Scientist: How does a small protein grip a site that combines an exposed strand edge, greasy side chains and scattered charges? Our target is a nuclear transport factor 2 family protein from Alphaproteobacteria, and the design is a 63-residue minibinder.

The target sequence is: MTPEKETQSFAIPQAIAETLSRYIDGARSGDVALLRSAFTEGARVSGSYSGKPVSWSLQEFCDAVAKGGAAPGLEARVVSMESAGGAAMARLEAQNWRGTRYTDFFVLVRQGDGWRIDSKVFFAHARA

The starting binder is: MTATIKARLRGDVWRADLYLDGKYVKSYDIKGITQKERFKEIKKILSNNGVKEEDHVRYIDLN

Co-folded model of the target and the binder:
């Protein structure tokens, strides 16, 4: 089918949004492999979880997601995004991740012809 | 250069306002209401206006 068009892959907002979509889709479906594919191998995930500060390796984050399972009602919106060359950041507002609303701040790097999340810092809002 | 897209849902159509180096250039009506479709159109807008990978690119959802 269609191979990736190299001359048009520089369209950074689309490429970053595709990475964020893998993150969202992985979380929604409980597909940890898809979720992991959105991150660099050395990525860190930090924030507040169950009222406590956390700082996780990617593996620890993936383990936490696996324990929670699928989030079938999860909806997320990209609120802002910035990039320059191979560096980027984004803010995501997620609703109903198993009943919880999250604000995610991402820092991303280019790897190959795609993007990967290198850092996620999140805030879990109170349940409604 | 710095390219900025400010996007907002207006009626049934998303409107994207393009700024280059802080100056308004043009507005686009974006068909397709999914986030994925919206970013495909934003890619086209940026490419058609000479925005390069090394440029500073910003996207802001105003809703």
């Amino acid at each position: 089918m269609t191979p990736e068009k190299e001359t048009q892959s520089f369209a950074i907002p689309q490429a970053i949004a595709e990475t964020l979509s893998r993150y969202i889709d992985g979380a929604r479906s409980g597909d940890v492999a898809l979720l992991r594919s959105a991150f660099t191998e050395g990525a860190r995930v930090s924030g507040s979880y169950s009222g406590k500060p956390v700082s996780w390796s990617l593996q620890e984050f993936c383990d936490a997601v696996a324990k929670g399972g699928a989030a079938p009602g999860l909806e997320a919106r990209v609120v802002s995004m910035e990039s320059a060359g191979g560096a980027a950041m984004a803010r995501l507002e997620a609703q109903n991740w198993r009943g919880t609303r999250y604000t995610d701040f991402f820092v991303l790097v280019r790897q190959g012809d795609g993007w990967r999340i290198d850092s996620k810092v999140f805030f879990a809002h109170a349940r409604a | 250069m710095t390219a900025t897209i400010k996007a907002r849902l207006r009626g049934d159509v998303w409107r994207a306002d393009l700024y280059l180096d802080g100056k308004y250039v043009k507005s686009y009506d974006i068909k397709g209401i999914t986030q994925k479709e919206r970013f495909k159109e934003i890619k086209k807008i940026l490419s058609n206006n000479g925005v390069k990978e090394e440029d500073h690119v910003r996207y802001i959802d105003l809703n």

Colleague: Every structure and binding effect here comes from computation rather than measurement. The binder's fourth strand pairs with the target's strand at Val79, Met81 and Ser83, while its first helix lies against the target helix carrying Pro13, Gln14 and Ala17. Each candidate is compared with the reference, the best design so far.

Scientist: How does Asp61→Leu affect the thermodynamic favourability of binding?

Colleague: It is predicted to go down. On the binder's pairing strand, Asp61 forms a salt bridge with target Arg77. Leucine gives that up and touches target Phe10, while the pose shifts and binder Gln35 loses target Arg77 and Val78. The charge pair may help hold the binder in position.

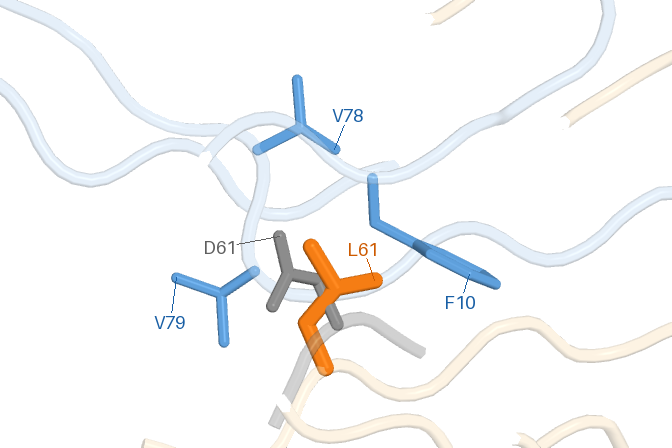
Asp61→Leu near target Phe10, Val78 and Val79, with the old binder laid onto the new pose (old side chain gray, new orange, target blue). Dashes in these pictures mark polar contacts in a single prediction; the description keeps to bonds found in a majority of the models.

Scientist: True or false: Asn63→Gly would boost affinity.

Colleague: False; predicted affinity stays about level. The binder's terminal asparagine only grazes target Arg77, and glycine makes no lasting contact. Some packing by the binder's helix also drops away, without evident cost. The starting design remains the reference.

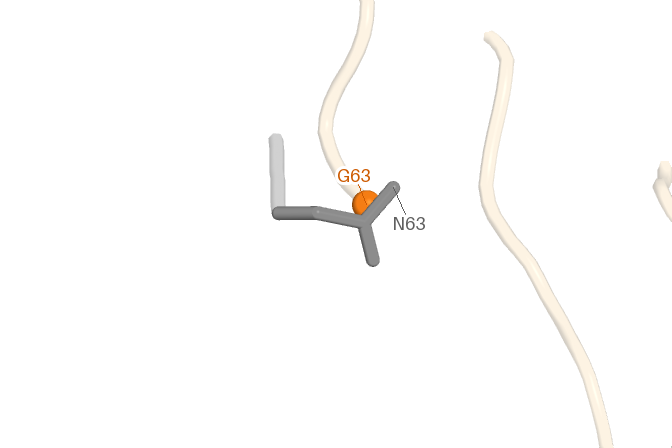
Asn63→Gly, with no target residue close enough to draw.

Scientist: Is Lys36→Leu tolerated without loss of affinity?

Colleague: Yes, and predicted affinity even improves. Lysine, on the binder's helix, has no steady partner, whereas leucine rests against target Ala17 and Glu18, plausibly extending the nonpolar contact between the helices. Binder Leu46 and Val51 also pick up target Phe10. This becomes the reference.

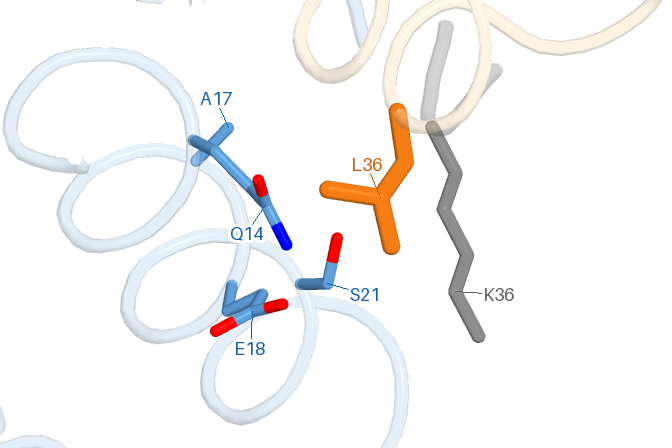
Lys36→Leu beside target Gln14, Ala17, Glu18 and Ser21.

Scientist: Does Val57→Arg make this a better binder?

Colleague: No, a far worse one in the prediction. Binder Val57, on the pairing strand, touches target Phe10 and shares a backbone hydrogen bond with target Ser83. With arginine, no reliable binding arrangement emerges, perhaps because pairing the strands would bury its charge.

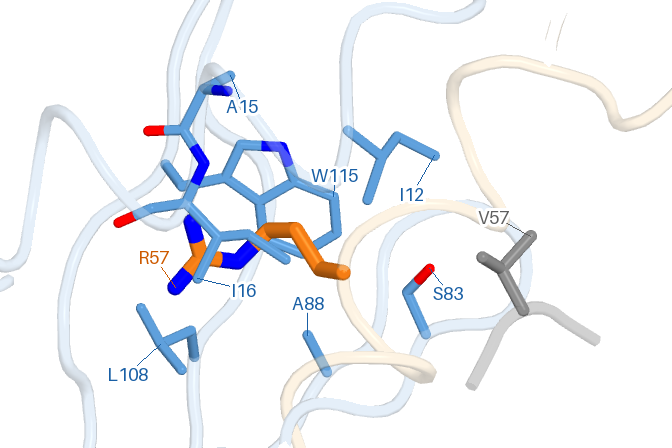
Val57→Arg laid onto the earlier pose, near target Ile12, Ile16 and Ser83.

Scientist: Could Ser47→Arg/Glu53→Trp strengthen binding?

Colleague: No, binding is expected to stay level. On the binder's helix, arginine loses serine's faint contact with target Thr7 and Phe10. In the following loop, tryptophan keeps the backbone bond to target Gly85 but forfeits glutamate's salt bridge with target Arg110. The contacts don't explain why this costs so little. Neither substitution is kept.

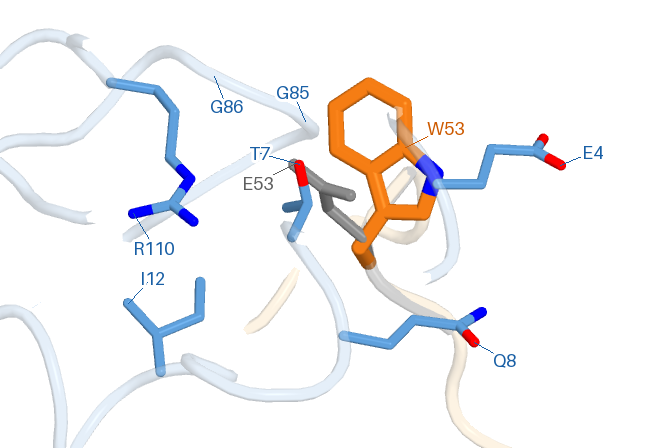
Glu53→Trp near target Ile12, Gly85 and Arg110.

Scientist: What does Arg58→Met do to the favourability of binding?

Colleague: Computed favourability falls. Methionine on the binder's strand still lies against target Glu82 but cannot replace arginine's salt bridge, suggesting that the charge matters. Binder Leu46 and Val51 also let go of target Phe10.

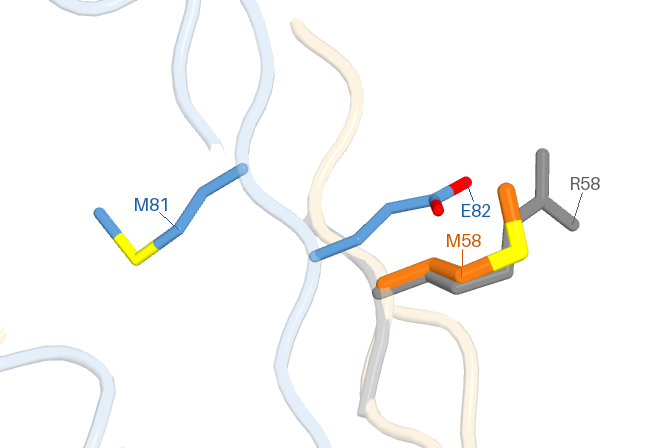
Arg58→Met beside target Met81 and Glu82.

Scientist: True or false: Val57→His would raise affinity.

Colleague: False; predicted affinity drops sharply. Valine's contacts with target Phe10 and Ser83 give way to a complex that cannot be placed with confidence. Histidine is smaller than arginine and often neutral, so polarity may be their shared difficulty.

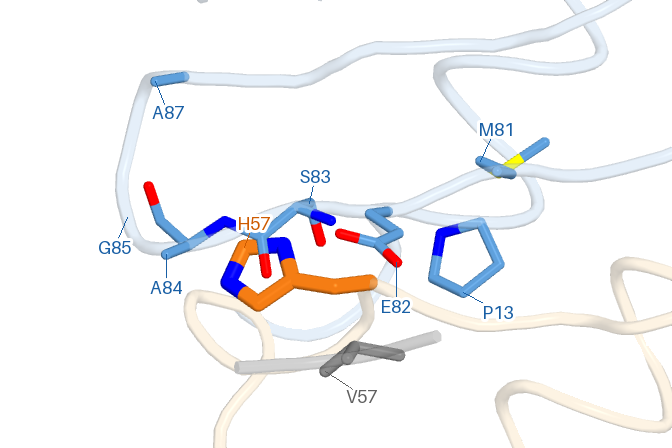
Val57→His laid onto the earlier pose, near target Pro13, Met81 and Ser83.

Scientist: Can the binder take Phe39→Met/Val51→Glu without losing affinity?

Colleague: No, modelled affinity is lost. Binder Phe39 spans the target's helix and strand, touching Pro13, Ala17, Val78 and Met81; methionine loses Val78 and adds Gln14. In the binder's loop, Glu51 trades valine's packing against target Phe10 for a backbone hydrogen bond with target Gln8. Either substitution could be responsible.

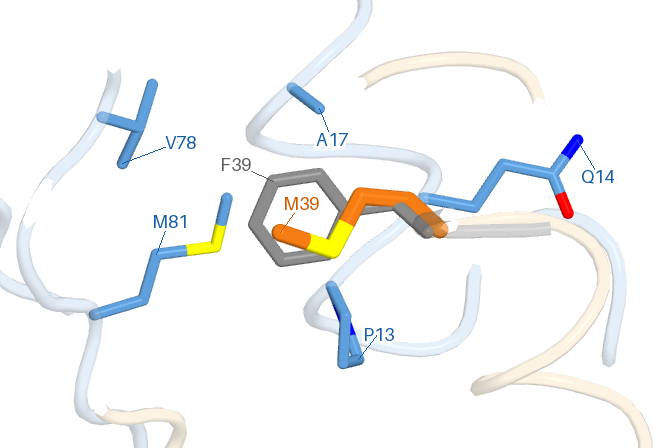
Phe39→Met among target Pro13, Gln14, Ala17, Val78 and Met81.

Scientist: Does Leu36→Lys/Val57→Ala improve the binder?

Colleague: No, it is predicted to be about the same. Lysine surrenders target Ala17 and Glu18, while alanine loses target Phe10 but keeps the backbone bond to Ser83. Since reversing Leu36 should cost something, alanine may compensate, though the contacts don't show how. The reference stands.

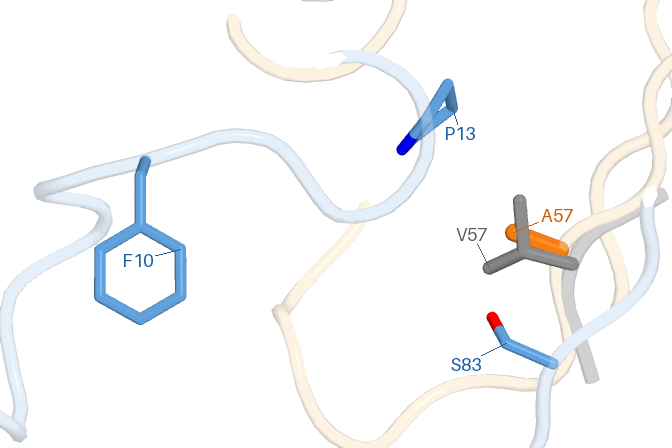
Val57→Ala near target Phe10, Pro13 and Ser83.

Scientist: Could Tyr59→Phe tighten binding?

Colleague: No, predicted binding stays level. This binder strand residue keeps its packing against target Ser80 and Met81 and its backbone bond to Met81, and now reaches target Val78 and Val79. The hydroxyl seems dispensable, but removing it brings no clear gain, so tyrosine stays.

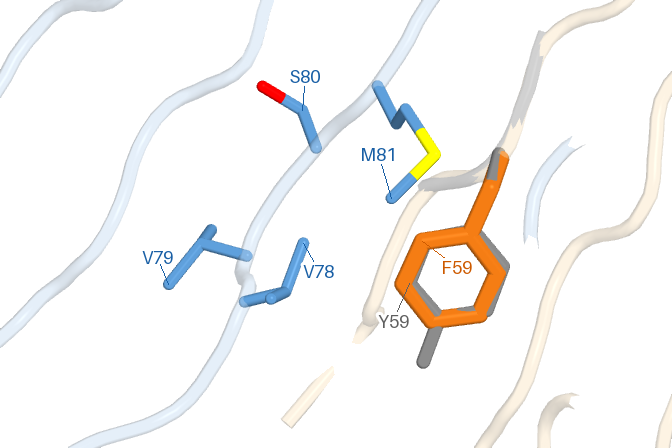
Tyr59→Phe along target Val78, Val79, Ser80 and Met81.

Scientist: How does binding respond to Leu36→His?

Colleague: It is computed to become less favourable. Leucine sits against target Ala17 and Glu18, whereas histidine merely brushes Glu18, and binder Leu46 and Val51 lose target Phe10. Like lysine, histidine probably suits this patch less well than a nonpolar side chain.

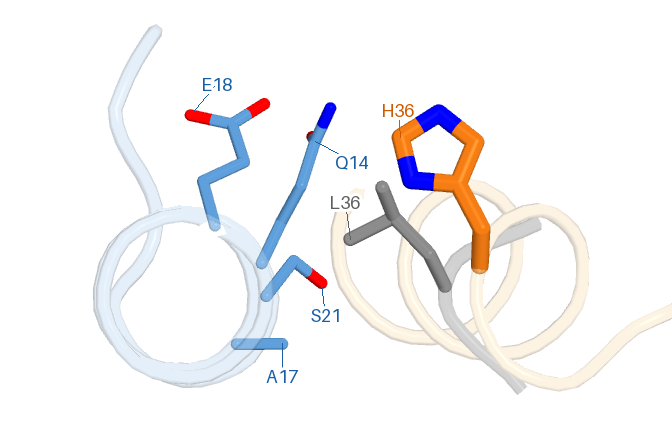
Leu36→His beside target Gln14, Ala17, Glu18 and Ser21.

Scientist: True or false: Lys52→Leu/Val57→Phe would boost affinity.

Colleague: True, predicted affinity rises greatly. Binder Phe57 retains valine's contacts with target Phe10 and Ser83 and adds Pro13 and Met81, while binder Ser47 gains a hydrogen bond to the target's Phe10 backbone. Binder loop residue 52 only skims Phe10 before and after. A ring filling a hydrophobic hollow is the likelier explanation, but this candidate cannot separate the substitutions. Both enter the new reference.

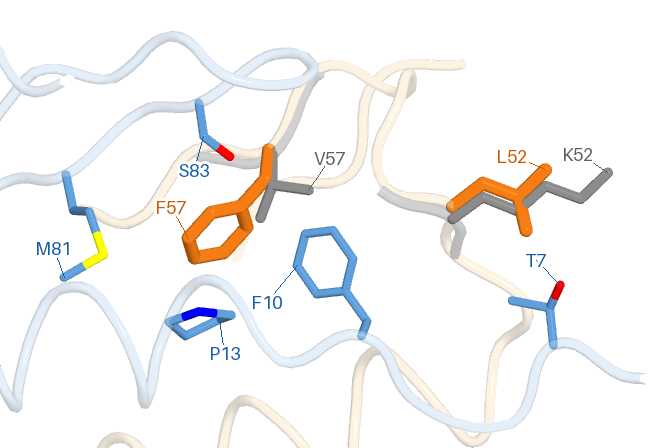
Lys52→Leu/Val57→Phe with target Thr7, Phe10, Pro13, Met81 and Ser83.

Scientist: Is Val51→Arg tolerated?

Colleague: No, it is predicted to lose affinity. Valine in the binder's loop nestles against target Phe10, which arginine hardly meets. The hydrogen bonds from binder Ser47 and Glu53 to the target backbone also disappear. A compact nonpolar residue may help seat this loop.

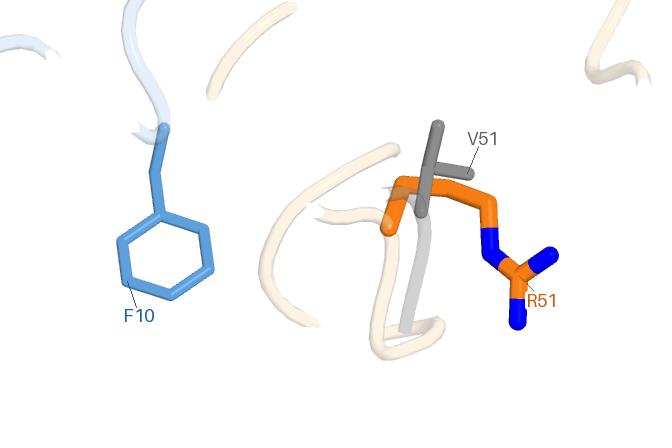
Val51→Arg beside target Phe10.

Scientist: Does Phe57→Leu make a better binder?

Colleague: No, a worse one as modelled. Leucine keeps target Pro13 and the Ser83 backbone bond and finds Ile12, but loses Phe10 and Met81. Hydrophobicity alone seems insufficient to match the ring's reach.

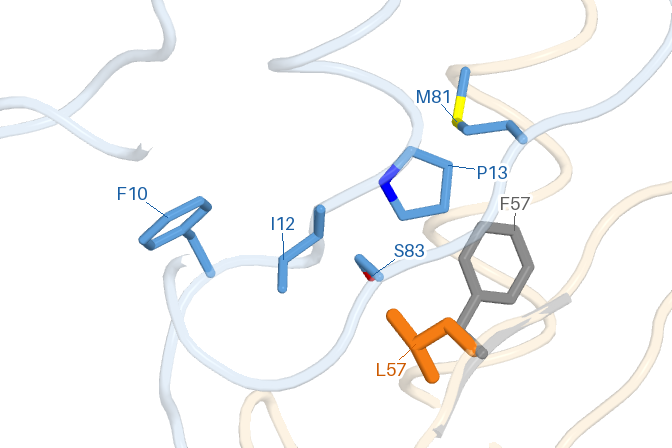
Phe57→Leu among target Phe10, Ile12, Pro13, Met81 and Ser83.

Scientist: Could Phe57→Asp strengthen the interaction?

Colleague: No, it is expected to weaken it severely. Phenylalanine lies among target Phe10, Pro13 and Met81, whereas aspartate yields no trustworthy pose. Stripping water from a carboxylate in such nonpolar surroundings is probably too costly.

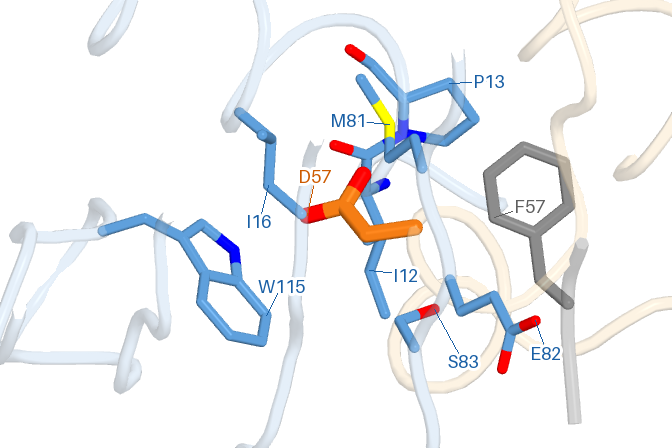
Phe57→Asp laid onto the earlier pose, near target Ile12, Pro13, Met81 and Ser83.

Scientist: How is the favourability of binding affected by Leu46→Trp?

Colleague: It falls steeply in the prediction. Leucine on the binder's helix contacts target Phe10, but tryptophan settles against target Pro13 instead. Binder Ile42 loses that proline, and binder Ser47 loses its hydrogen bond. The bulky ring may disrupt the helix's fit, despite new contacts along the binder's strand.

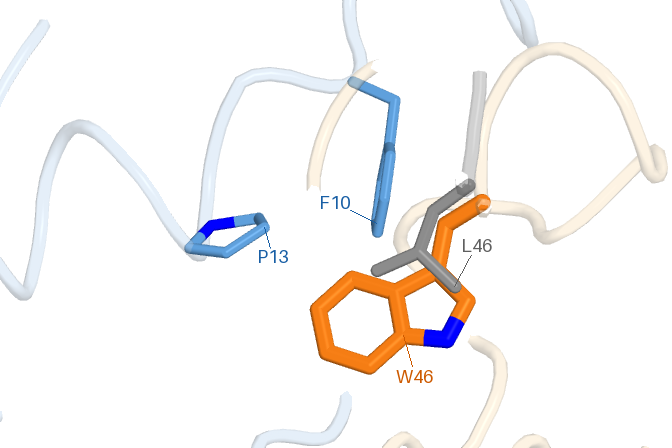
Leu46→Trp near target Phe10 and Pro13.

Scientist: True or false: Phe57→Ile would increase affinity.

Colleague: False; computed affinity is far lower. The backbone bond to target Ser83 survives, but isoleucine exchanges target Phe10, Pro13 and Met81 for Ile12. Binder Ser47 and Val51 also lose Phe10. Branching next to the backbone may fit this hollow less well than leucine's shape does.

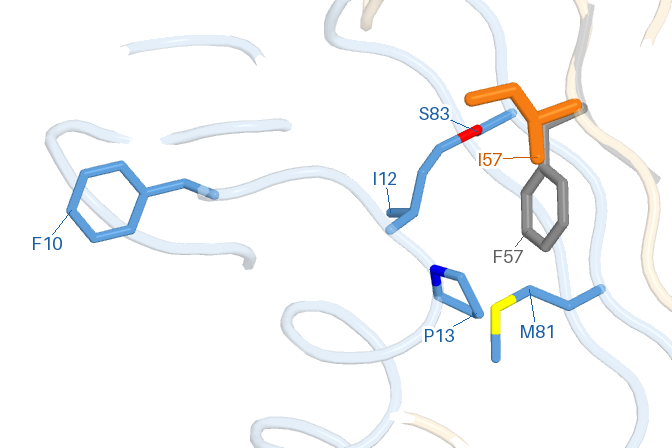
Phe57→Ile among target Phe10, Ile12, Pro13, Met81 and Ser83.

Scientist: Is Lys43→Met/Phe57→Val tolerated without loss of affinity?

Colleague: No, the predicted loss is large. On the binder's helix, methionine touches target Phe10 in place of lysine's contacts with Ala11 and Gln14, including a hydrogen bond. Valine keeps only the backbone bond to target Ser83. Losing the ring plausibly explains much of this, although methionine may contribute.

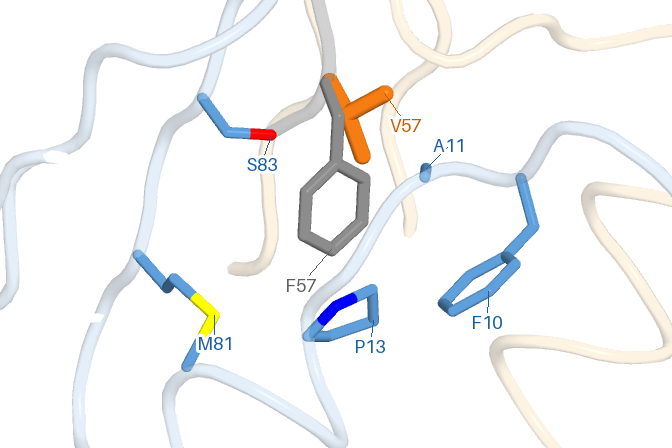
Phe57→Val near target Phe10, Pro13, Met81 and Ser83.

Scientist: Does Lys43→Ser make this a better binder?

Colleague: Yes, it is predicted to. Lysine leans on target Ala11 and Gln14 and hydrogen-bonds to the latter; serine sheds the packing and bonds to Gln14's backbone. A short side chain may sacrifice less freedom on binding, though the contacts alone don't establish that. Serine is carried forward.

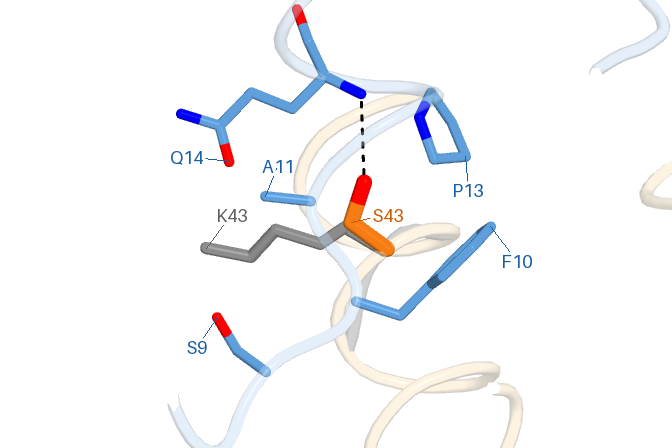
Lys43→Ser beside target Phe10, Ala11, Pro13 and Gln14.

Scientist: Which design is best overall?

Colleague: The one carrying Lys36→Leu/Lys43→Ser/Lys52→Leu/Val57→Phe. It is predicted to bind far better than the starting design, with a confidently modelled interface.

Its sequence is: MTATIKARLRGDVWRADLYLDGKYVKSYDIKGITQLERFKEISKILSNNGVLEEDHFRYIDLN

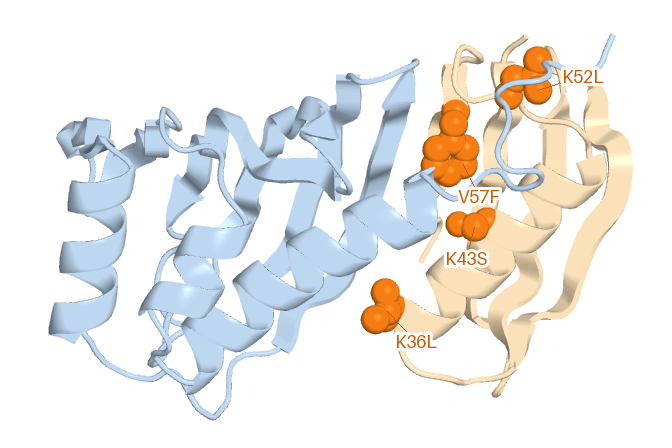
The whole final complex, with the target pale blue, the binder pale orange and the substituted side chains as orange spheres.

Scientist: So what does this target want from a binder?

Colleague: The predictions favour strand pairing backed by well-fitted nonpolar side chains. Binder residues 53, 57, 59 and 61 make backbone bonds to target Gly85, Ser83, Met81 and Val79. Binder Arg58 and Asp61 supply charges opposite target Glu82 and Arg77, and making either nonpolar is disfavoured. Binder position 57 does best with phenylalanine, reaching target Phe10, Pro13 and Met81, while position 59 accepts tyrosine or phenylalanine.

Across the binder's helix and loop, they favour leucine at 36, a small hydrogen-bonding serine at 43, and modest nonpolar residues at 46 and 51 against target Phe10. Binder Phe39 bridges the target's helix and strand, though its contribution is never isolated. The choices they most strongly discourage in the binder are tryptophan at 46 and replacing the ring at 57 with isoleucine or a charged or polar side chain.